The binder covered a patch on an Rrf2 family transcriptional regulator where helices bearing charged and polar side chains adjoin short strands and a loop. Structures and binding outcomes alike were predictions from modeling, not measurements.

Target sequence: MNLKNQVEWALHCCAVLSNLPEGRYLSARSLSEFHGVPKEYLGKALQGLSKAGIVHTTLGPSGGYRLALPAGEITFLNVVEAVEGRKSTFQCSEIRANNPCRPGDFCDDKPCAIARVMWKADEAWRQTLAAVSLADLQQTLQQDLPAEILRRSTEWLLDRAG

Starting binder sequence: GLSPIQRLVRAFEPALLDYYRAVWGEEDYDPEFPRTLEDIANDADALLAVPNNTAMFILDALDDAYDKAKRGDIDVDYEDYEDDLRELYRELAS

Computed backbone of the complex, before any changes:
């Protein structure tokens, strides 16, 4: 599994957006300032999230981004796939077919044994991420962060929300 | 006359394309994006005909381009377009 920084940024943006009151939006500028990440780096993540229906966009001076679904309905896997796509982490090139000891008419009735193991590992990884929602993340953040940091962060974001 | 979005897209086109390339790189480059900008430059209603995420991307790119002009990083006199940006956002709010 080789995830890009954009997955991390997408998850952080979703965490921030999950704290917004219903009907409120944050601009790409505000998300960029909160995370200290250049806006163009968030751009691809936000576009992927929007195309996947994870975030909703509204135009205008009070516009920006918000979650399109309740945080409990959005999983880590949903976010990863919105940004990276549904690619297998292992690509089998069928090099077993190059074995000089194989008869020319031999036909395998199963995928490569190595590929089967690697695809099983990929599925376990996906199932792990599918089990964790943005609501679960919010609960973890509330447990892990000092109340004062949570309060100051919320006030900062609401002051800039549309 | 030209609408605010038409004036902005025409003035900032190279910066909008640079922003697009910075975001998507060569691997994910969509050759239809320059055509979308050209459509908007020729017809303001084209902005509302694209998906909202595309319109939002273009607005984010314009905001970035305006900031670059303000810093002197691109050769556009940002003061000539301040009213256009304000009016564009007002129109989109309605």
């Amino acid at each position: 599994m080789n995830l890009k920084n954009q997955v991390e940024w997408a998850l952080h943006c979703c965490a921030v957006l999950s704290n917004l009151p219903e009907g409120r939006y944050l601009s790409a500028r505000s998300l960029s300032e909160f995370h200290g990440v250049p806006k163009e780096y968030l751009g691809k993540a936000l576009q992927g999230l929007s195309k996947a229906g994870i975030v909703h966009t509204t135009l205008g001076p009070s516009g920006g981004y918000r979650l399109a679904l309740p945080a409990g309905e959005i999983t880590f896997l949903n976010v990863v796939e919105a940004v990276e796509g549904r690619k297998s982490t292992f690509q089998c090139s069928e090099i077993r077919a190059n074995n000089p000891c194989r008869p020319g008419d031999f036909c395998d009735d199963k995928p490569c044994a190595i590929a089967r193991v690697m695809w099983k590992a990929d599925e376990a990884w996906r199932q792990t991420l599918a089990a964790v929602s943005l609501a679960d993340l919010q609960q973890t953040l509330q447990q892990d962060l000092p109340a004062e940091i949570l309060r100051r962060s919320t006030e900062w974001l609401l002051d800039r929300a549309g | 006359g030209l609408s605010p979005i038409q004036r902005l897209v025409r003035a900032f086109e190279p910066a909008l394309l640079d922003y697009y390339r910075a975001v998507w790189g060569e691997e994910d480059y969509d050759p239809e994006f320059p055509r979308t900008l050209e459509d908007i430059a020729n017809d303001a209603d084209a902005l509302l005909a694209v998906p909202n995420n595309t319109a939002m991307f273009i607005l984010d790119a314009l905001d970035d381009a305006y900031d670059k002009a303000k810093r002197g990083d691109i050769d556009v006199d940002y003061e000539d377009y301040e009213d256009d940006l304000r009016e564009l956002y007002r129109e989109l709010a309605s």

Binder helix 1 and the following loop faced target E40, G43, K44 and Q47. Helix 4 ran from target R29 and K39 to the segment spanning T57 to Y65, and helix 5 lay against target L59, G60 and P61. Each variant was built on, and compared with, the best design so far, termed the incumbent.

## Variant 1: N52D

Binder N52, in helix 4, only grazed target T57 and L59. Under N52D, predicted affinity held steady, and the starting design remained the incumbent. The aspartate was equally peripheral, which may explain why the added charge mattered little.

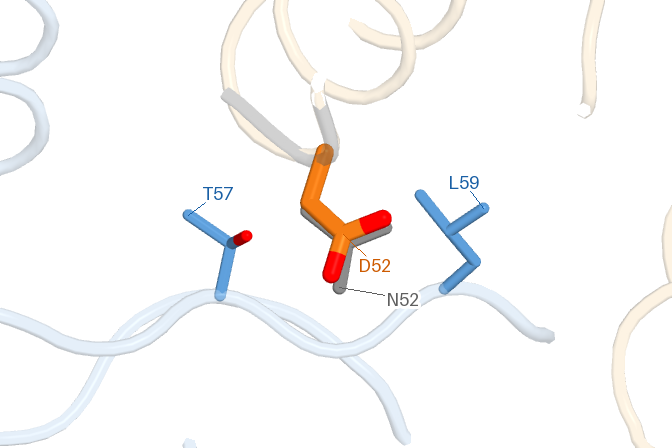
N52D is shown near target T57 and L59, with the old side chain gray, the new one orange and target residues blue. Only one of the repeated predictions is pictured each time, with dashes for its possible hydrogen bonds; the description keeps to bonds found in a majority of the models.

## Variant 2: Y19E

Binder Y19, in helix 1, rested against target E40. Carrying Y19E, the design was predicted to bind more weakly than the incumbent and was set aside. It could not be placed reliably on the target. The substitution plausibly removed useful packing surface while bringing a negative charge toward another.

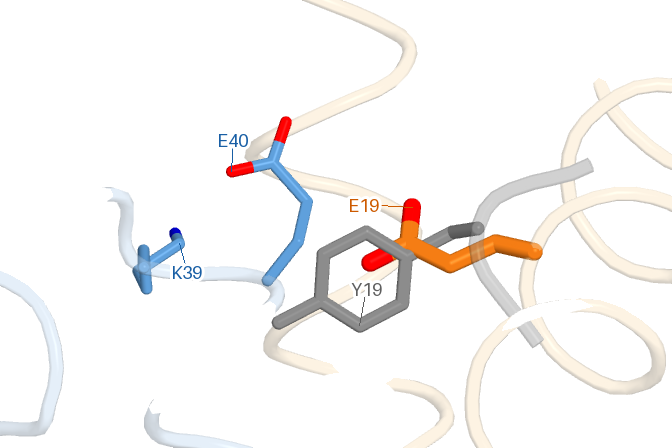
Y19E is shown with target K39 and E40.

## Variant 3: V23T

Binder V23, in helix 1, lay against target E40, G43 and K44. The predicted outcome for V23T was neutral, and valine was retained. Threonine kept the contacts with G43 and K44 but not E40. Its similar branched shape probably preserved enough of the fit.

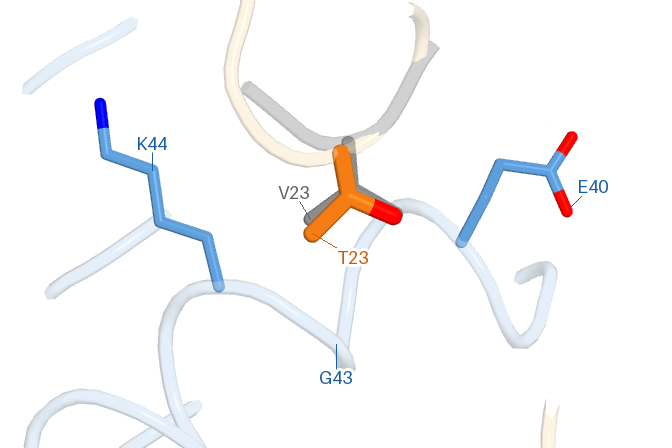
V23T is shown with target E40, G43 and K44.

## Variant 4: M56A and D60E

In helix 4, binder M56 spread across target T57, T58, L59, G64 and Y65, while binder D60 hydrogen-bonded to Y65. Following M56A and D60E, the complex showed essentially unchanged predicted binding, and neither was kept. Alanine merely brushed T57, L59 and Y65, whereas glutamate kept the hydrogen bond and added packing against target A28 and Y65. Binder A22 also lost contact with target E40. Opposing effects may have canceled, but the pair did not separate them.

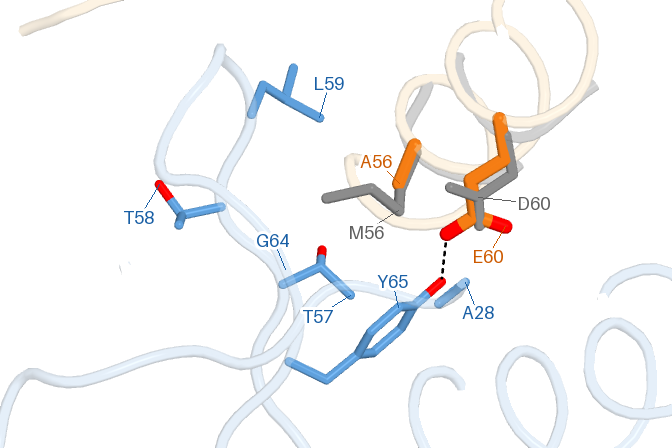
M56A and D60E are shown with target A28, T57, T58, L59, G64 and Y65.

## Variant 5: A22R

Binder A22, in helix 1, touched target E40. Under A22R, predicted affinity rose, and this variant became the incumbent. Arginine formed a salt bridge with E40, so the gain likely came from a long, positive side chain pairing with a carboxylate that alanine could only rest against.

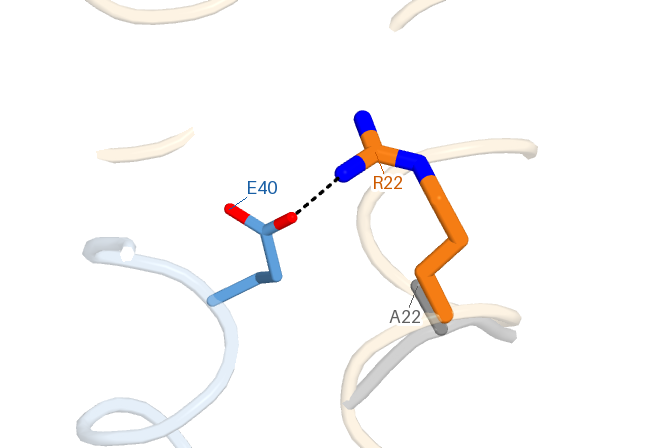
A22R is shown with target E40.

## Variant 6: D63N

Binder D63, in helix 4, formed salt bridges with target R29 and K39. Carrying D63N, the design was predicted to be a far weaker binder, and aspartate stayed. No dependable binding arrangement emerged. Because asparagine is nearly the same size but neutral, the result suggested that negative charge mattered beside these basic residues.

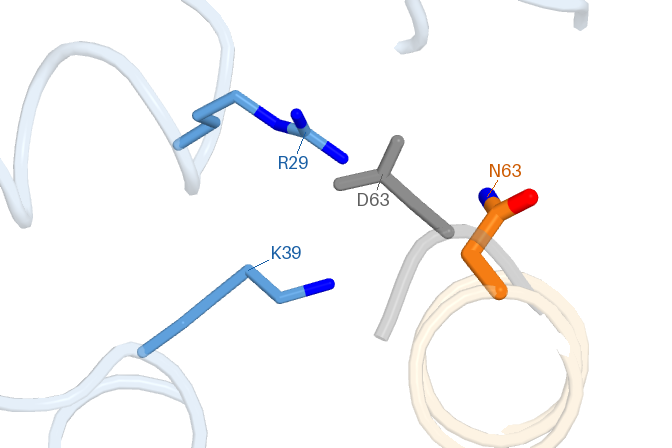
D63N is shown with target R29 and K39.

## Variant 7: D60N

Binder D60 hydrogen-bonded to target Y65 and, in the incumbent, made a backbone hydrogen bond with target K39. The predicted outcome for D60N was a large loss, and it was not retained. The binder's placement became uncertain. An amide accepts hydrogen bonds less strongly than a carboxylate, which may explain why aspartate and glutamate were accommodated here and asparagine was not.

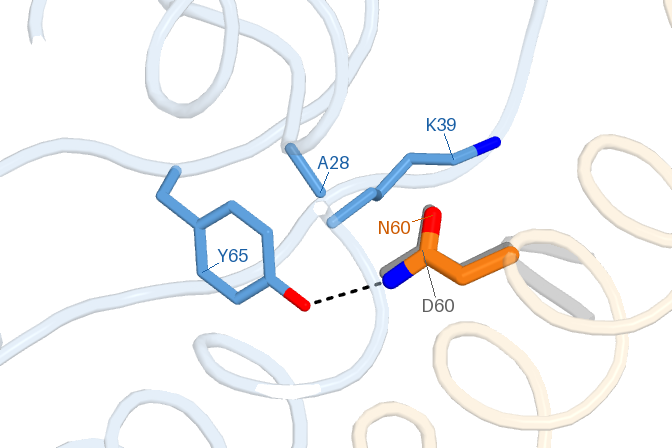
D60N is shown with target A28, K39 and Y65.

## Variant 8: L59F

Binder L59, in helix 4, packed against the target's own L59. Following L59F, the complex showed impaired predicted binding, so leucine was kept. Phenylalanine touched the same residue, and the contacts therefore did not explain the loss. A rigid ring may have fitted less well among the binder side chains surrounding the target leucine.

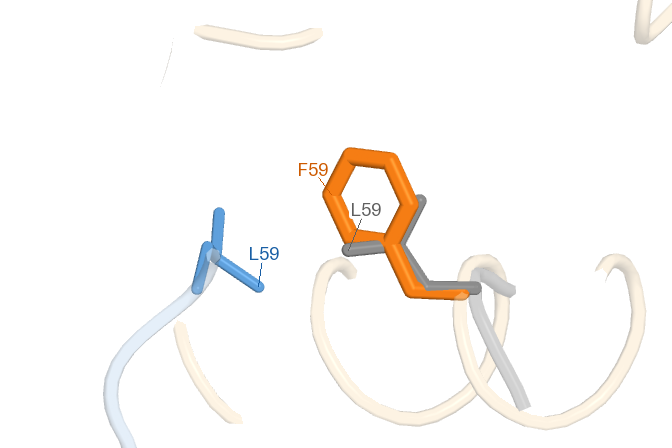
Binder substitution L59F is shown with target L59.

## Variant 9: R22H and A55F

Binder R22 was paired with target E40, and binder A55, in helix 4, touched target L59. Under R22H and A55F, predicted affinity fell steeply, and both were discarded. The complex could not be modeled with confidence. Loss of the positive charge, crowding by the phenyl ring, or both could have been responsible.

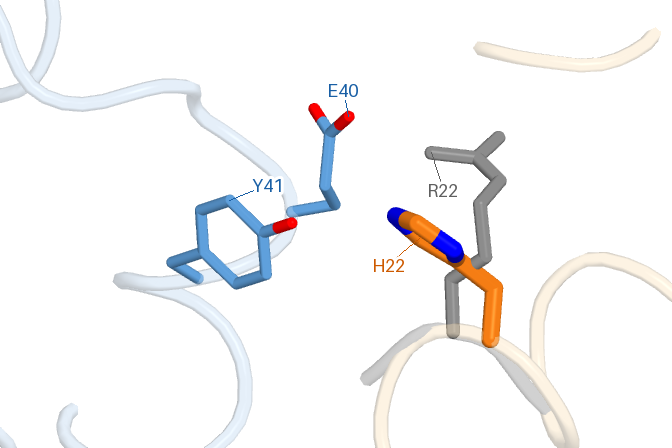
R22H is shown with target E40 and Y41.

## Variant 10: L47F

Binder L47, in helix 3, had no persistent contact with the target. Carrying L47F, the design was predicted to bind about as well as the incumbent, which stayed in place. Phenylalanine also remained off the interface, consistent with the lack of effect.

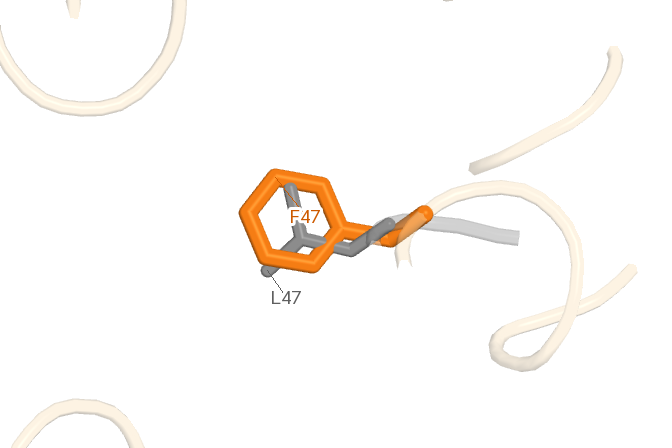
L47F is shown, with no target residue near enough to be drawn.

## Variant 11: D63E

Binder D63 bridged target R29 and K39. The predicted outcome for D63E was a loss, and the incumbent stood. Glutamate preserved both salt bridges, but binder M56 lost contact with target T57. The longer side chain may have shifted helix 4 slightly. Together with D63N, this suggested that length mattered as well as charge.

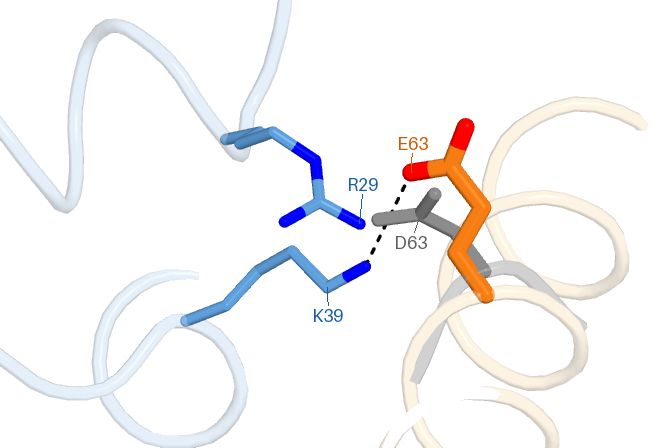
D63E is shown with target R29 and K39.

## Variant 12: W24F

Binder W24, in helix 1, lay against target K44 and Q47. Following W24F, the complex showed improved predicted binding, and the variant became the incumbent, carrying A22R and W24F. Phenylalanine kept both contacts, while binder N52 gained a hydrogen bond to the backbone of target T57. The smaller ring may have let the binder seat more closely while still covering the aliphatic portions of the target side chains.

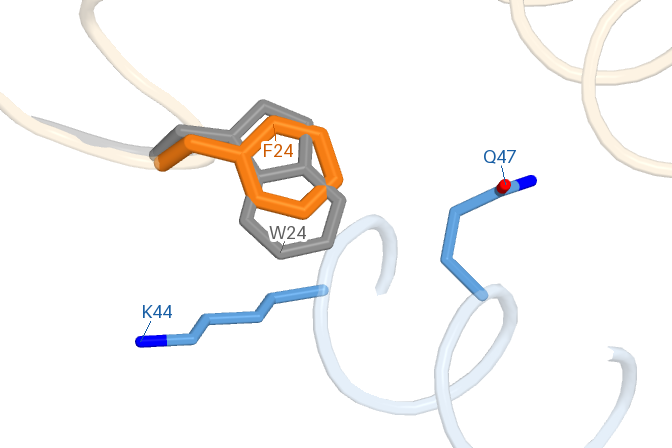
W24F is shown with target K44 and Q47.

## Variant 13: R22H

Binder R22 still formed its salt bridge with target E40. Under R22H alone, predicted affinity dropped sharply, and arginine was retained. Histidine touched and hydrogen-bonded to E40 without forming a salt bridge, and binder M56 lost contact with target T57 and T58. Being shorter and mostly neutral, histidine was probably a poor replacement for arginine. This substitution could thus have sufficed for the loss in variant 9, leaving the effect of A55F unknown.

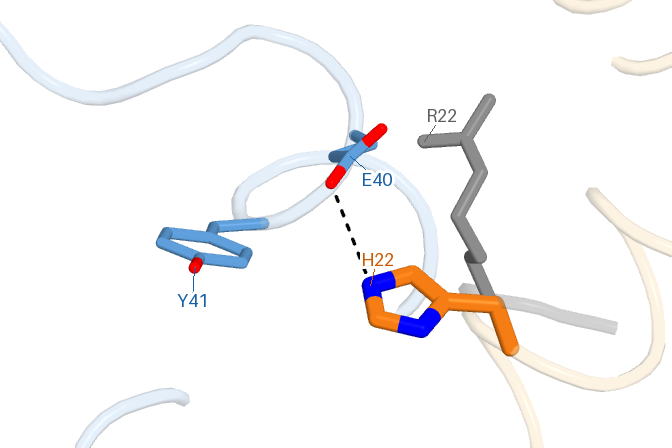
R22H is shown with target E40 and Y41.

## Variant 14: D28W

Binder D28, in the loop after helix 1, formed a salt bridge with target K44. Carrying D28W, the design was predicted to bind far more weakly and was dropped. Modeling did not settle on a bound position. Tryptophan could not supply the charge pairing, and its bulk may also have disturbed the loop.

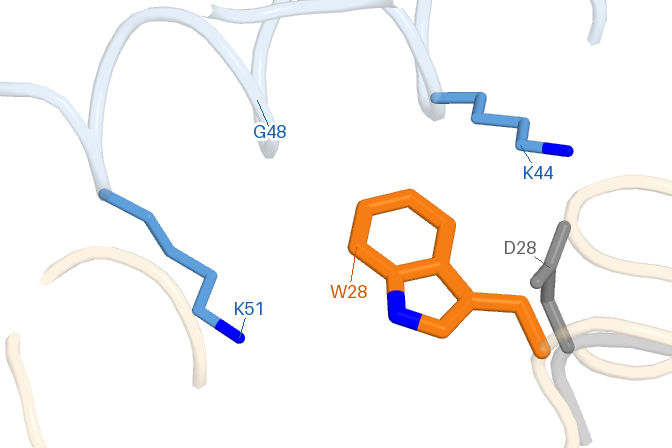
D28W is shown with target K44, G48 and K51.

## Variant 15: F24R and A55Y

Binder F24 rested on target K44 and Q47, and binder A55 on target L59. The predicted outcome for F24R with A55Y was a large loss, and neither was adopted. No trustworthy model of the complex resulted. Arginine might have been repelled by K44, and tyrosine might have crowded L59, but neither substitution was tested alone.

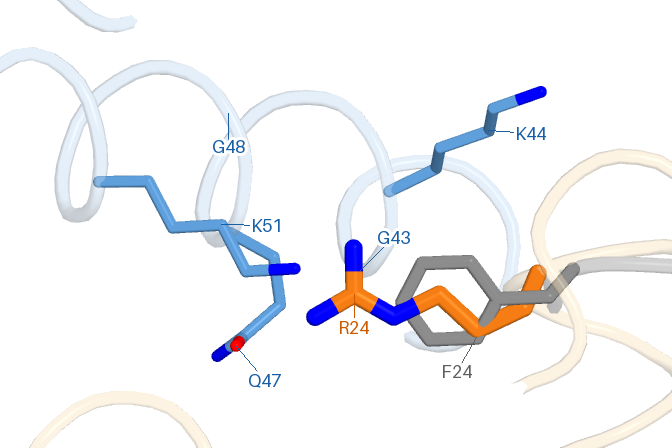
F24R is shown with target G43, K44, Q47, G48 and K51, with the variant superimposed on the earlier design's pose.

## Variant 16: M56L and D60E

Binder M56 covered target T57, T58, L59, G64 and Y65, and binder D60 hydrogen-bonded with target K39 and Y65. Following M56L and D60E, the complex showed improved predicted binding, and both entered the incumbent. Leucine kept the methionine's contacts except T58. Glutamate kept the hydrogen bonds and added packing against target A28 and Y65.

Elsewhere, binder Y19 reached target K39, and binder N53 gained a backbone hydrogen bond with target T57. Binder N52 lost its bond to T57, and binder D63 lost both salt bridges. Leucine may have preserved packing that alanine gave up in variant 4 while glutamate extended the interface. However, the backgrounds differed, and neither substitution could be credited individually.

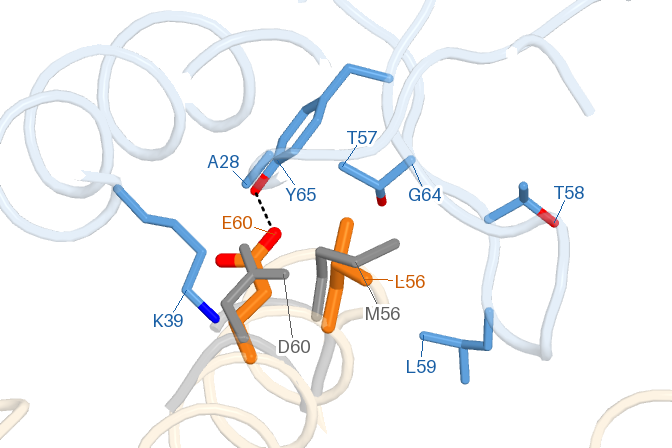
M56L and D60E are shown with target A28, K39, T57, T58, L59, G64 and Y65.

## Variant 17: L47F

Binder L47 still lacked any lasting target contact. Under L47F, predicted affinity again held steady, and leucine was retained. Phenylalanine stayed away from the target, although binder D63 regained its salt bridges with target R29 and K39. Their return brought no evident benefit, so these bridges alone probably did not explain the sensitivity of position 63.

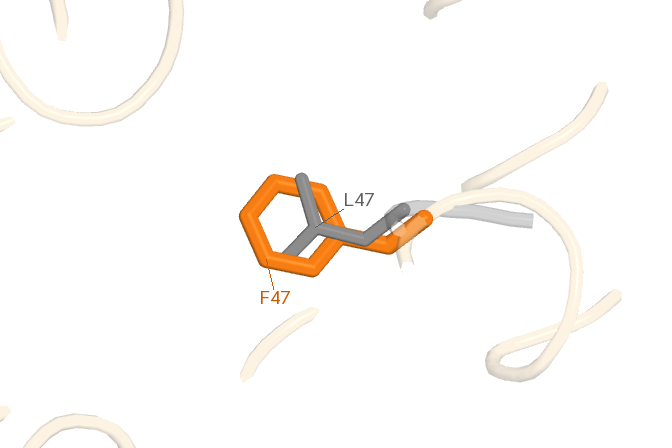
L47F is shown, with no target residue within drawing range.

## Final design and target preferences

The best design was variant 16, which carried A22R, W24F, M56L and D60E. It was predicted to bind far better than the starting design, with a confidently modeled interface.

Final binder sequence: GLSPIQRLVRAFEPALLDYYRRVFGEEDYDPEFPRTLEDIANDADALLAVPNNTALFILEALDDAYDKAKRGDIDVDYEDYEDDLRELYRELAS

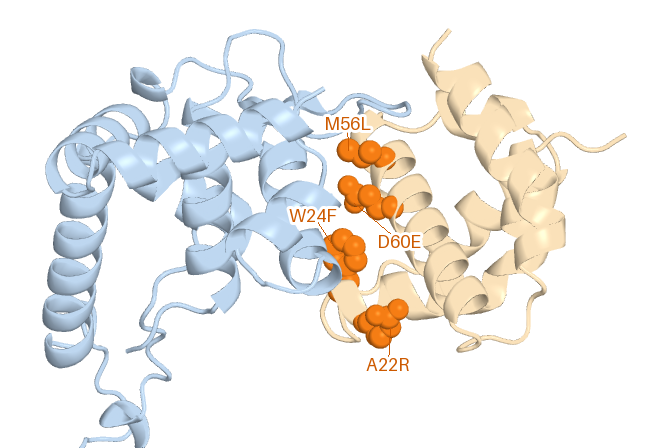
The final complex is shown with the target pale blue, the binder pale orange and side chains differing from the start as orange spheres.

Along the target's helices, the predictions favored complementary charges alongside snug packing. In the binder, this meant arginine at 22 for target E40, aspartate at 28 for target K44, tyrosine at 19 against target K39 and E40, and phenylalanine over tryptophan at 24. Valine and threonine were equally acceptable at 23. Aspartate was preferred at binder position 63, although its salt bridges were absent from the final model.

Around target L59 and Y65, the predictions favored leucine at binder position 59, and leucine at 56 combined with glutamate at 60. Binder N53 and F57 against target Q47, D67 against target R29, and helix 5 against target L59 to P61 also contributed contacts but were never varied. Binder positions 47 and 52 were indifferent to the substitutions tried.

The predictions disfavored neutralizing binder positions 60 or 63, lengthening 63, and introducing glutamate at 19, histidine at 22, tryptophan at 28 or phenylalanine at 59. Aromatic residues at 55 and arginine at 24 appeared only in pairs with much weaker predicted binding, so they remained suspect without being individually implicated.